Mutating a minibinder against NGG1p interacting factor NIF3

Target, NIF3: MYSLVFYVPETHLEVVKDAVFAVGGGQIGDYEKCCWQTLGQGQFKPTANATPFIGEAGGDVESVDEYRVEMVLKSELKVQVVTALKSAHPYEEVAYHLISIET

Starting binder, 93 residues: GRARRYREARESLLEELEENFGISEPLLPVFQNQLERLERAAERGDEKRARRAVRDFVELARFFNPDPDEEALEALFERLKENYSPELSFLFQ

The predicted pose of the binder on its target:
């Protein structure tokens, strides 16, 4: 099993979640679309080489409202789930991580 | 204009994916995102990102269709080529 955490702006929250669910993310027994989400603030500073969705290359630190989304997935679905996440996400560089877990 | 042409191209391609490739509705935004990346890259003259967006679009159609029709995938690629050709002719030659 993996625990998946990703960060997404509100504008794409539901579409990214739905893409990840459609390929089997967030399944727990007979339940699907299982996740936890928390609205918070993220920050980043684009380097001179960045092509940012928000802010400017080489600009100041940007602070943005975004959701932290957490769910579990079966290990065999890793490639499909990560592919759906990255492909639906508005950002060129997607902030996410996986942690191997036992349940 | 260009914006209308791009919007009509996106709508047509997404409909084809759902009807002919068995792509479920929740996954259609995946493909819309690639087309929008392609369009932004085309507007900026960013050949590298445009090539990546075209490749990703076709590969995602294959990836999310467990039994892909290769003729349909080739037709999909030709549709991309036709709809975006004036700005992106370098991708297809």
């Amino acid at each position: 099993m993996y625990s998946l955490v990703f960060y997404v702006p509100e504008t794409h929250l539901e579409v990214v979640k739905d893409a990840v669910f459609a390929v089997g993310g967030g399944q727990i027994g007979d339940y699907e679309k299982c996740c936890w989400q928390t609205l918070g603030q993220g920050q980043f500073k684009p380097t001179a080489n960045a092509t940012p969705f928000i802010g400017e290359a080489g600009g100041d630190v940007e602070s943005v409202d975004e959701y932290r989304v957490e769910m579990v997935l079966k290990s065999e679905l890793k490639v499909q789930v990560v592919t759906a996440l990255k492909s639906a996400h508005p950002y060129e560089e997607v902030a996410y991580h996986l942690i191997s877990i036992e349940t | 204009g260009r914006a209308r042409r791009y919007r009509e191209a996106r709508e047509s391609l997404l409909e084809e994916l759902e009807e002919n490739f068995g792509i479920s509705e929740p996954l259609l935004p995946v493909f819309q995102n690639q087309l929008e990346r392609l369009e932004r890259a085309a507007e900026r003259g960013d050949e590298k990102r445009a090539r990546r967006a075209v490749r990703d679009f076709v590969e995602l159609a294959r990836f999310f269709n467990p039994d892909p029709d290769e003729e349909a995938l080739e037709a999909l690629f030709e549709r991309l080529k036709e709809n975006y050709s004036p700005e992106l002719s370098f991708l297809f030659q």

The site comprised two helical stretches of the target and an adjoining loop. On binder helix 2, Pro26, Leu27, Pro29 and Val30 covered target Val15, Asp18, Ala19, Ala22, Val23, Ser87 and Ala88, while Asn33, Gln34 and Arg37 hydrogen-bonded to the target backbone between Ser87 and Tyr91. On binder helix 3, Leu60, Phe63 and Phe64 lay against target Val23 and the helix face from Val79 to Ser87, and Arg49 reached target Thr51 and Glu92.

All structures and binding outcomes were computed, and none was tested by experiment. Each design added binder mutations to the baseline, the best design up to that point, which was at first the starting sequence.

1. The Ser24Thr + Arg49Gln variant was assessed, and its predicted binding was far weaker than the baseline's. Binder Ser24 had only grazed target Ala22, whereas Arg49 had made a hydrogen bond to target Thr51 and a salt bridge to Glu92. The variant had no reliable bound pose. Glutamine is shorter and neutral, so loss of the charge pair was a plausible cause, though the two mutations were not separated.

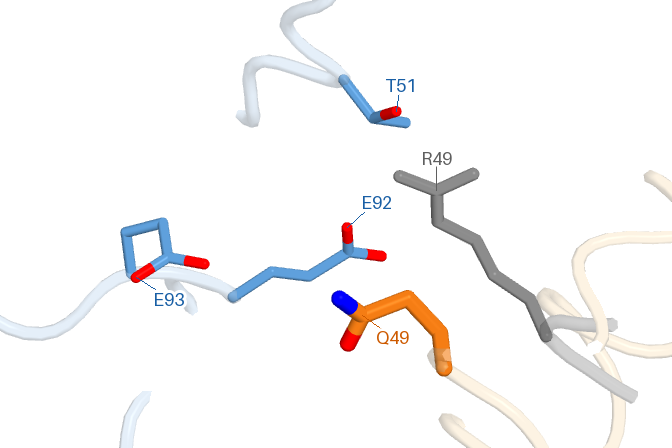
Arg49Gln beside target Thr51, Glu92 and Glu93, with the old side chain in gray, the new one in orange and target residues in blue. Dashes in these pictures mark polar contacts in a single prediction; the text follows the consensus of the predictions, so the two can differ.

2. Given Arg49Lys + Phe63Tyr, predicted binding dropped sharply. The binder could not be placed with confidence. Lysine kept the positive charge that had paired with target Glu92, but with less reach. Tyrosine added a hydroxyl to a ring that had rested on target Val79, Gln80 and Thr83. Both mutations were conservative, yet either could have disturbed a close fit.

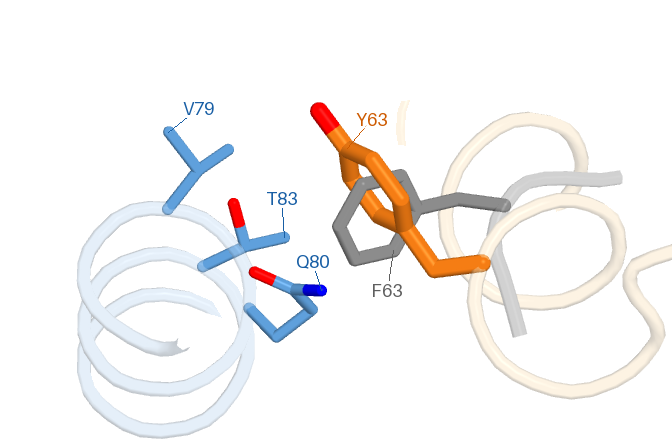
Phe63Tyr with target Val79, Gln80 and Thr83.

3. The computed affinity conferred by Ser24Asn + Phe63Tyr trailed the baseline's by a wide margin. Binder Arg49 was intact this time, yet no dependable complex emerged. Since Ser24 had hardly met the target, suspicion fell on Tyr63, whose hydroxyl might have been buried without a partner. An effect of Asn24 on the binder's loop also remained possible.

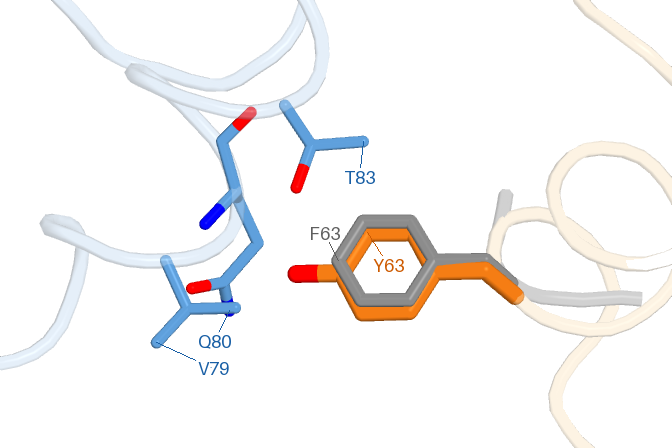
Target Val79, Gln80 and Thr83 around the binder's Phe63Tyr.

4. In complex with the target, the Leu27Tyr + Val30Met variant was predicted to bind less favorably than the baseline. Binder Leu27 had spanned target Ala19, Ala22 and Val23, but Tyr27 kept only Ala22. Met30 held target Ser87 and traded Ala88 for Ala19 and Ala84. Binder Phe63 and Phe64 lost target Val79 and Ala84, respectively. The bulkier side chains seemed to loosen the hydrophobic patch, and new contacts from binder Arg37 and Arg49 did not compensate.

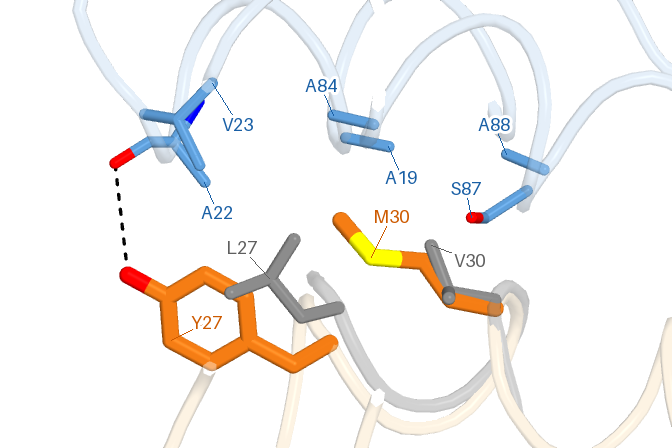
Leu27Tyr and Val30Met with target Ala19, Ala22, Val23, Ala84, Ser87 and Ala88.

5. The bottom line on Leu27Ile + Phe64Glu was much poorer predicted binding. Binder Phe64 had covered target Val23, Thr83 and Ala84, a largely nonpolar surface offering no countercharge to a carboxylate. Glutamate was therefore a likelier culprit than the reshaped side chain at 27, although the pose was too uncertain to show new contacts.

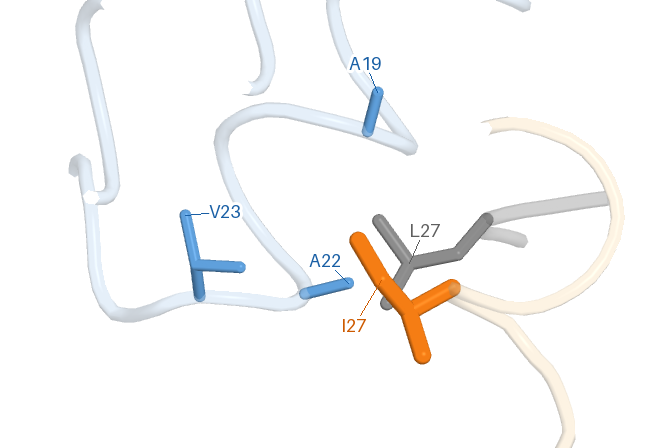
Leu27Ile with target Ala19, Ala22 and Val23.

6. For the Leu27Ala + Gln34Lys variant, computed binding was far weaker than the baseline's. No clear binding mode was found. Alanine removed most of the side chain that had covered target Ala19, Ala22 and Val23. Lysine put a charge where binder Gln34 had hydrogen-bonded to the backbone of target Ser87. Either change could have been costly.

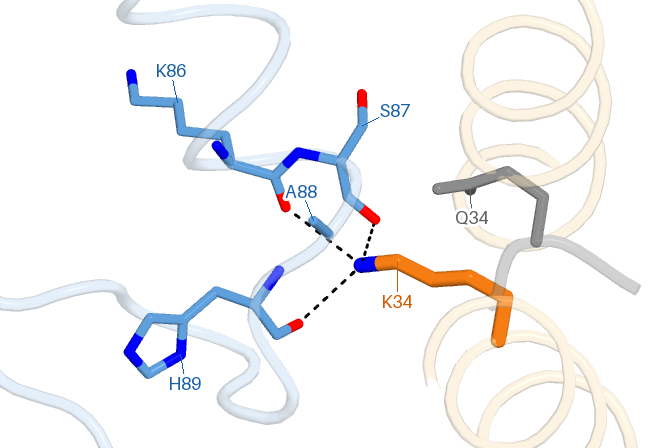
Gln34Lys with target Lys86, Ser87, Ala88 and His89.

7. With Val30Phe + Leu60Ala, expected binding fell steeply. Binder Val30 had sat against target Ser87 and Ala88, and Leu60 had also touched Ser87. Such small target residues let a helix approach closely, so a phenyl ring may have found no room, while alanine may have left a gap. No trustworthy pose was available to check either idea.

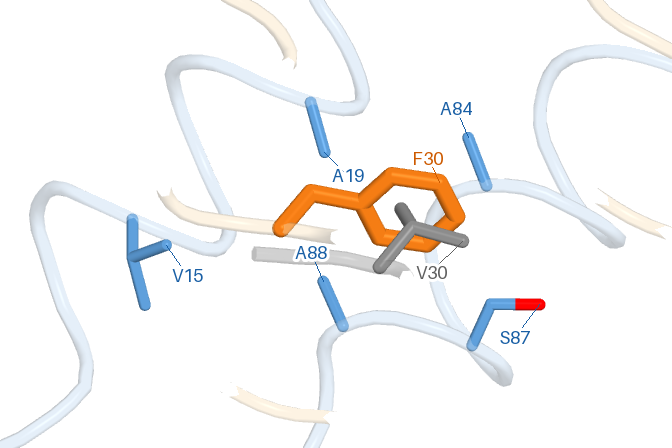
Val30Phe with target Val15, Ala19, Ala84, Ser87 and Ala88.

8. The predicted affinity of Val30Tyr + Phe63Tyr lagged far behind the baseline's. The binder's placement was again unresolved. This design combined a large ring facing target Ser87 and Ala88 with a hydroxyl near target Val79, Gln80 and Thr83. Methionine, phenylalanine and tyrosine at binder position 30 had now all accompanied losses, suggesting limited space, though none was tried alone.

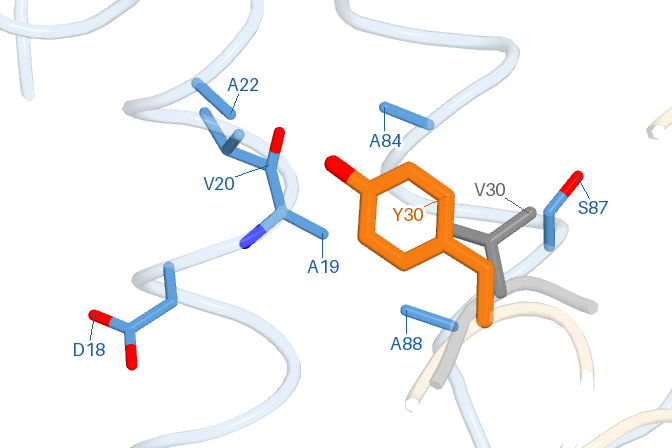
Val30Tyr with target Asp18, Ala19, Ala22, Ala84, Ser87 and Ala88.

9. In simulations of the complex, Leu27Ile + Phe63Leu was predicted to bind less favorably than the baseline. Both binder positions stayed hydrophobic, but the pose was uncertain. Isoleucine moved the branch point of the side chain facing target Ala19, Ala22 and Val23, and leucine removed the flat ring facing target Val79, Gln80 and Thr83. Shape appeared to matter as well as hydrophobicity.

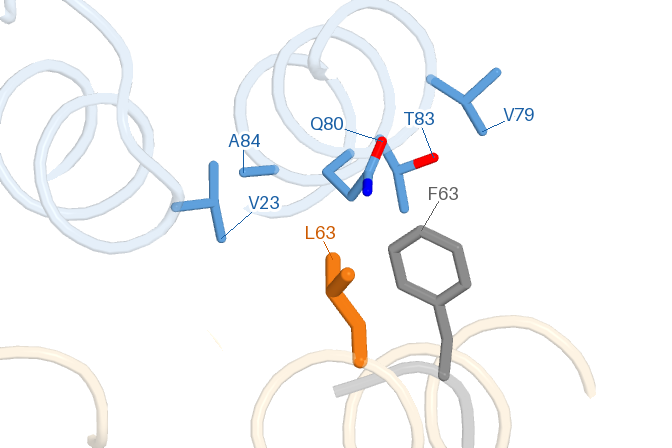
Phe63Leu with target Val23, Val79, Gln80, Thr83 and Ala84.

10. The result for Arg37His + Ala53Tyr was greatly improved predicted binding, and this design became the baseline. Binder Arg37 had hydrogen-bonded to the backbone of target His89 and Tyr91. His37 kept the His89 bond and lay against target Pro90, Tyr91 and Glu92. Tyr53 only brushed target Glu92, where alanine had made no lasting contact. The pose shifted: binder Val30 gained target Ala19, and Asn33 gained packing and a backbone hydrogen bond at target Ala88. Meanwhile binder Pro26 left target Asp18, and Leu27 left target Ala19 and Val23. The compact imidazole may have suited the loop better than a long arginine, but its share of the gain was not isolated.

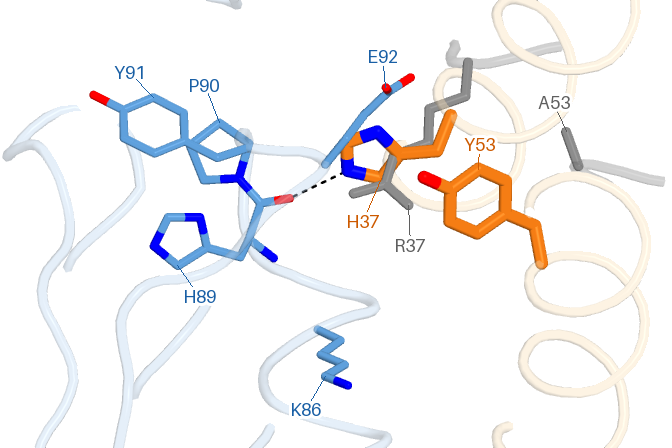
Arg37His and Ala53Tyr with target Lys86, His89, Pro90, Tyr91 and Glu92.

11. Given Arg40Ser + Leu60Phe, modelled binding dropped far below the new baseline. No convincing complex formed. Binder Arg40 had only skimmed target Pro90 and Glu92, though its charge may have helped near the acidic loop. Leu60 had fitted against target Ala84 and Ser87, where a rigid ring could have propped the helices apart.

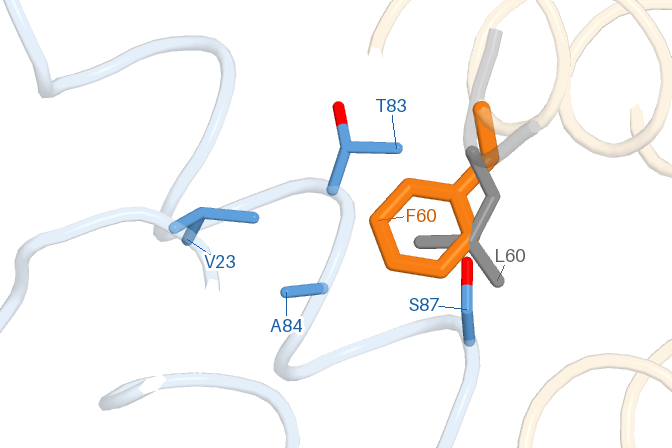
Leu60Phe with target Val23, Thr83, Ala84 and Ser87.

12. The affinity computed for Asn33Val + Asp56Glu fell far short of the baseline's. Binder Asn33 had hydrogen-bonded to the backbone of target Ser87, Ala88 and His89; valine, lacking the amide, merely touched Ala88. Glu56 lost the contact that aspartate had made with target Thr83. The pose moved, and binder His37 lost its bond to target His89. Gains elsewhere, including a bond from binder Gln34 to the target Ser87 backbone, were insufficient. The amide at 33 looked like an anchor, although Glu56 may have shared the blame.

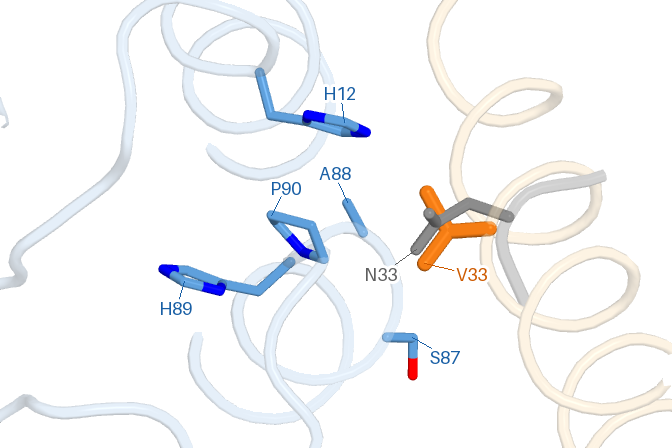
Asn33Val with target His12, Ser87, Ala88, His89 and Pro90.

13. When modelled with the target, Tyr53Leu + Phe63His was expected to bind much less favorably than the baseline. Its new contacts could not be read reliably. Histidine put a smaller, more polar ring where binder Phe63 had met target Gln80 and Thr83, which probably weakened the packing. Tyr53 might also have mattered more than its faint contact with target Glu92 implied.

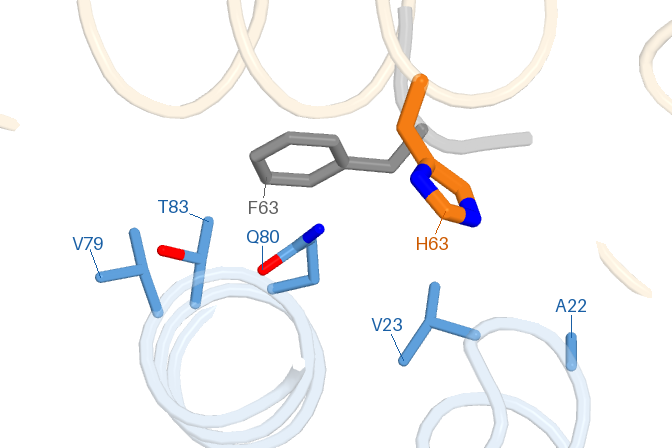
Phe63His with target Ala22, Val23, Val79, Gln80 and Thr83.

14. The verdict on Val30Asn + Leu60His was far poorer predicted binding, with no settled pose. Binder Val30 and Leu60 had together covered target Ala19, Ala84, Ser87 and Ala88. Both replacements were polar, and this alanine-rich surface probably offered too few hydrogen bonds to repay their removal from water.

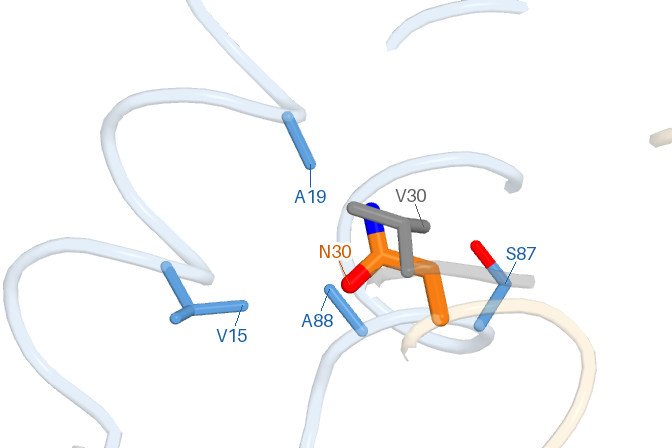
Val30Asn with target Val15, Ala19, Ser87 and Ala88.

15. The prediction for Gln34Asn + Phe63Ile came down to poorer binding. Binder Asn34 kept the packing on target Ser87 and added hydrogen bonds to it, but Ile63 held only target Gln80 and lost Thr83. Binder Leu60 picked up that threonine, while Leu27 lost target Ala22 and binder Arg52 came close to the like-charged target Lys86. The missing ring and this repulsion may have outweighed the new bonds.

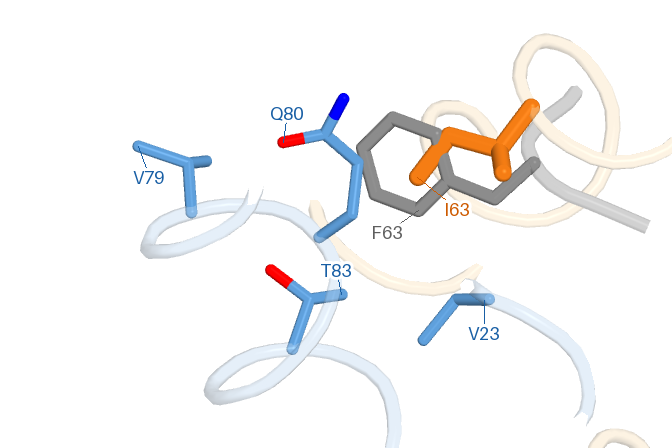
Phe63Ile with target Val23, Val79, Gln80 and Thr83.

16. The Arg44Asn + Arg49Gln variant was assessed next, and its modelled binding was far weaker than the baseline's. Binder Arg44 had touched target Thr51 and formed a salt bridge with Glu92, and binder Arg49 had paired with target Glu92 and Glu93. With short neutral amides at both positions, no credible pose remained, consistent with the acidic loop needing positive partners.

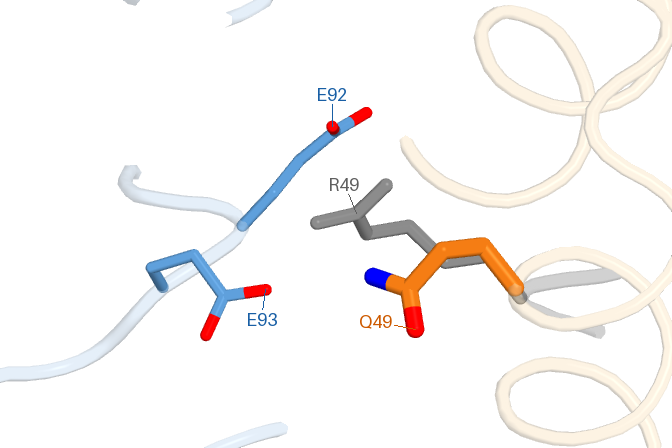
Arg49Gln with target Glu92 and Glu93, the variant laid onto the earlier design's pose.

17. With Arg49His + Phe63Leu, predicted binding dropped heavily. Binder His49, short and mostly neutral, made no persistent contact in place of the salt bridges to target Glu92 and Glu93. Leu63 kept target Gln80 but lost Thr83, as isoleucine had. Both losses probably contributed, and a new contact between binder Leu27 and target Asp18 did not offset them.

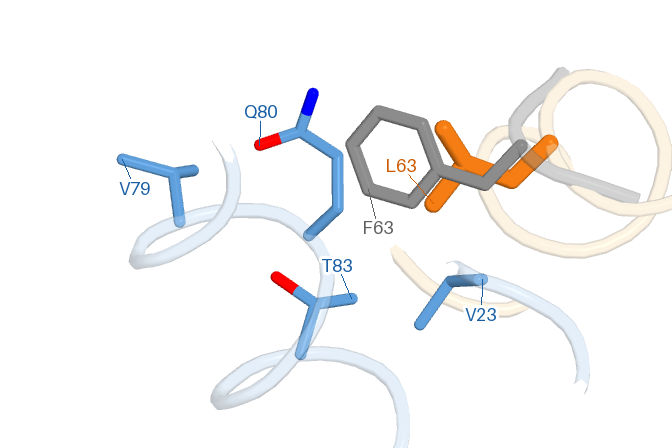
Phe63Leu with target Val23, Val79, Gln80 and Thr83.

18. The predicted affinity conferred by Pro29Glu + Phe64Tyr exceeded the baseline's, and both mutations were kept. Binder Phe64 had lain against target Ala19, Ala22 and Val23. Tyr64 retained the last two and hydrogen-bonded to the backbone of Ala19, and binder Pro26 regained target Asp18. Glu29, like the proline before it, scarcely reached target Val15. A ring whose hydroxyl found a partner offered the simplest explanation, though the contacts could not rule out a contribution from Glu29.

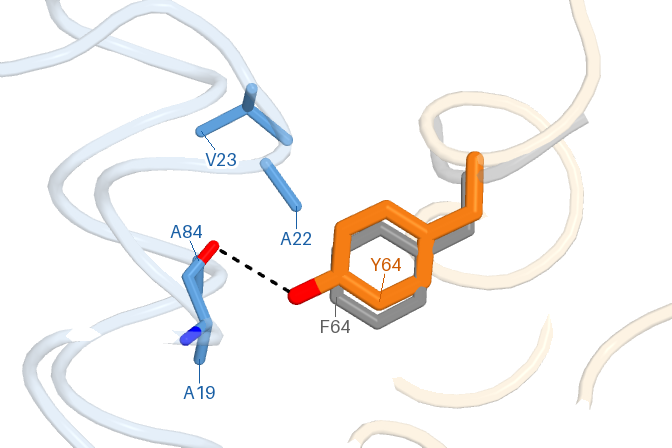
Phe64Tyr with target Ala19, Ala22, Val23 and Ala84.

The best design overall carried Pro29Glu + Arg37His + Ala53Tyr + Phe64Tyr. It was predicted to bind far better than the starting binder, through a confidently modelled interface.

Final binder: GRARRYREARESLLEELEENFGISEPLLEVFQNQLEHLERAAERGDEKRARRYVRDFVELARFYNPDPDEEALEALFERLKENYSPELSFLFQ

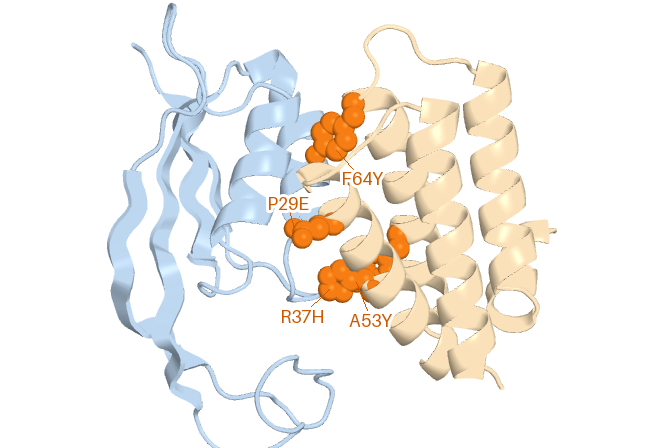
The whole final complex, with the target in pale blue, the binder in pale orange and side chains that differ from the start as orange spheres.

Against the target's helices, the predictions favored closely fitted nonpolar side chains on the binder: leucine at 27 on target Ala22, a small valine at 30 among target Ala19, Ser87 and Ala88, leucine at 60 on target Ala84, and phenylalanine at 63 on target Gln80 and Thr83. At 64 they favored a tyrosine that covered target Ala22 and Val23 while bonding to the Ala19 backbone. Toward the target's loop they favored polar groups, with binder Asn33 and His37 bonding to the backbone and binder Arg44 and Arg49 pairing with target Glu92 and Glu93.

The predictions disfavored designs with added bulk or polarity at binder positions 30 and 60, alanine at 27 or 60, glutamate at 64, or valine at 33, as well as every replacement tried for Leu27, Arg49 or Phe63. Because mutations always came in pairs, each of these single-position preferences remained an inference.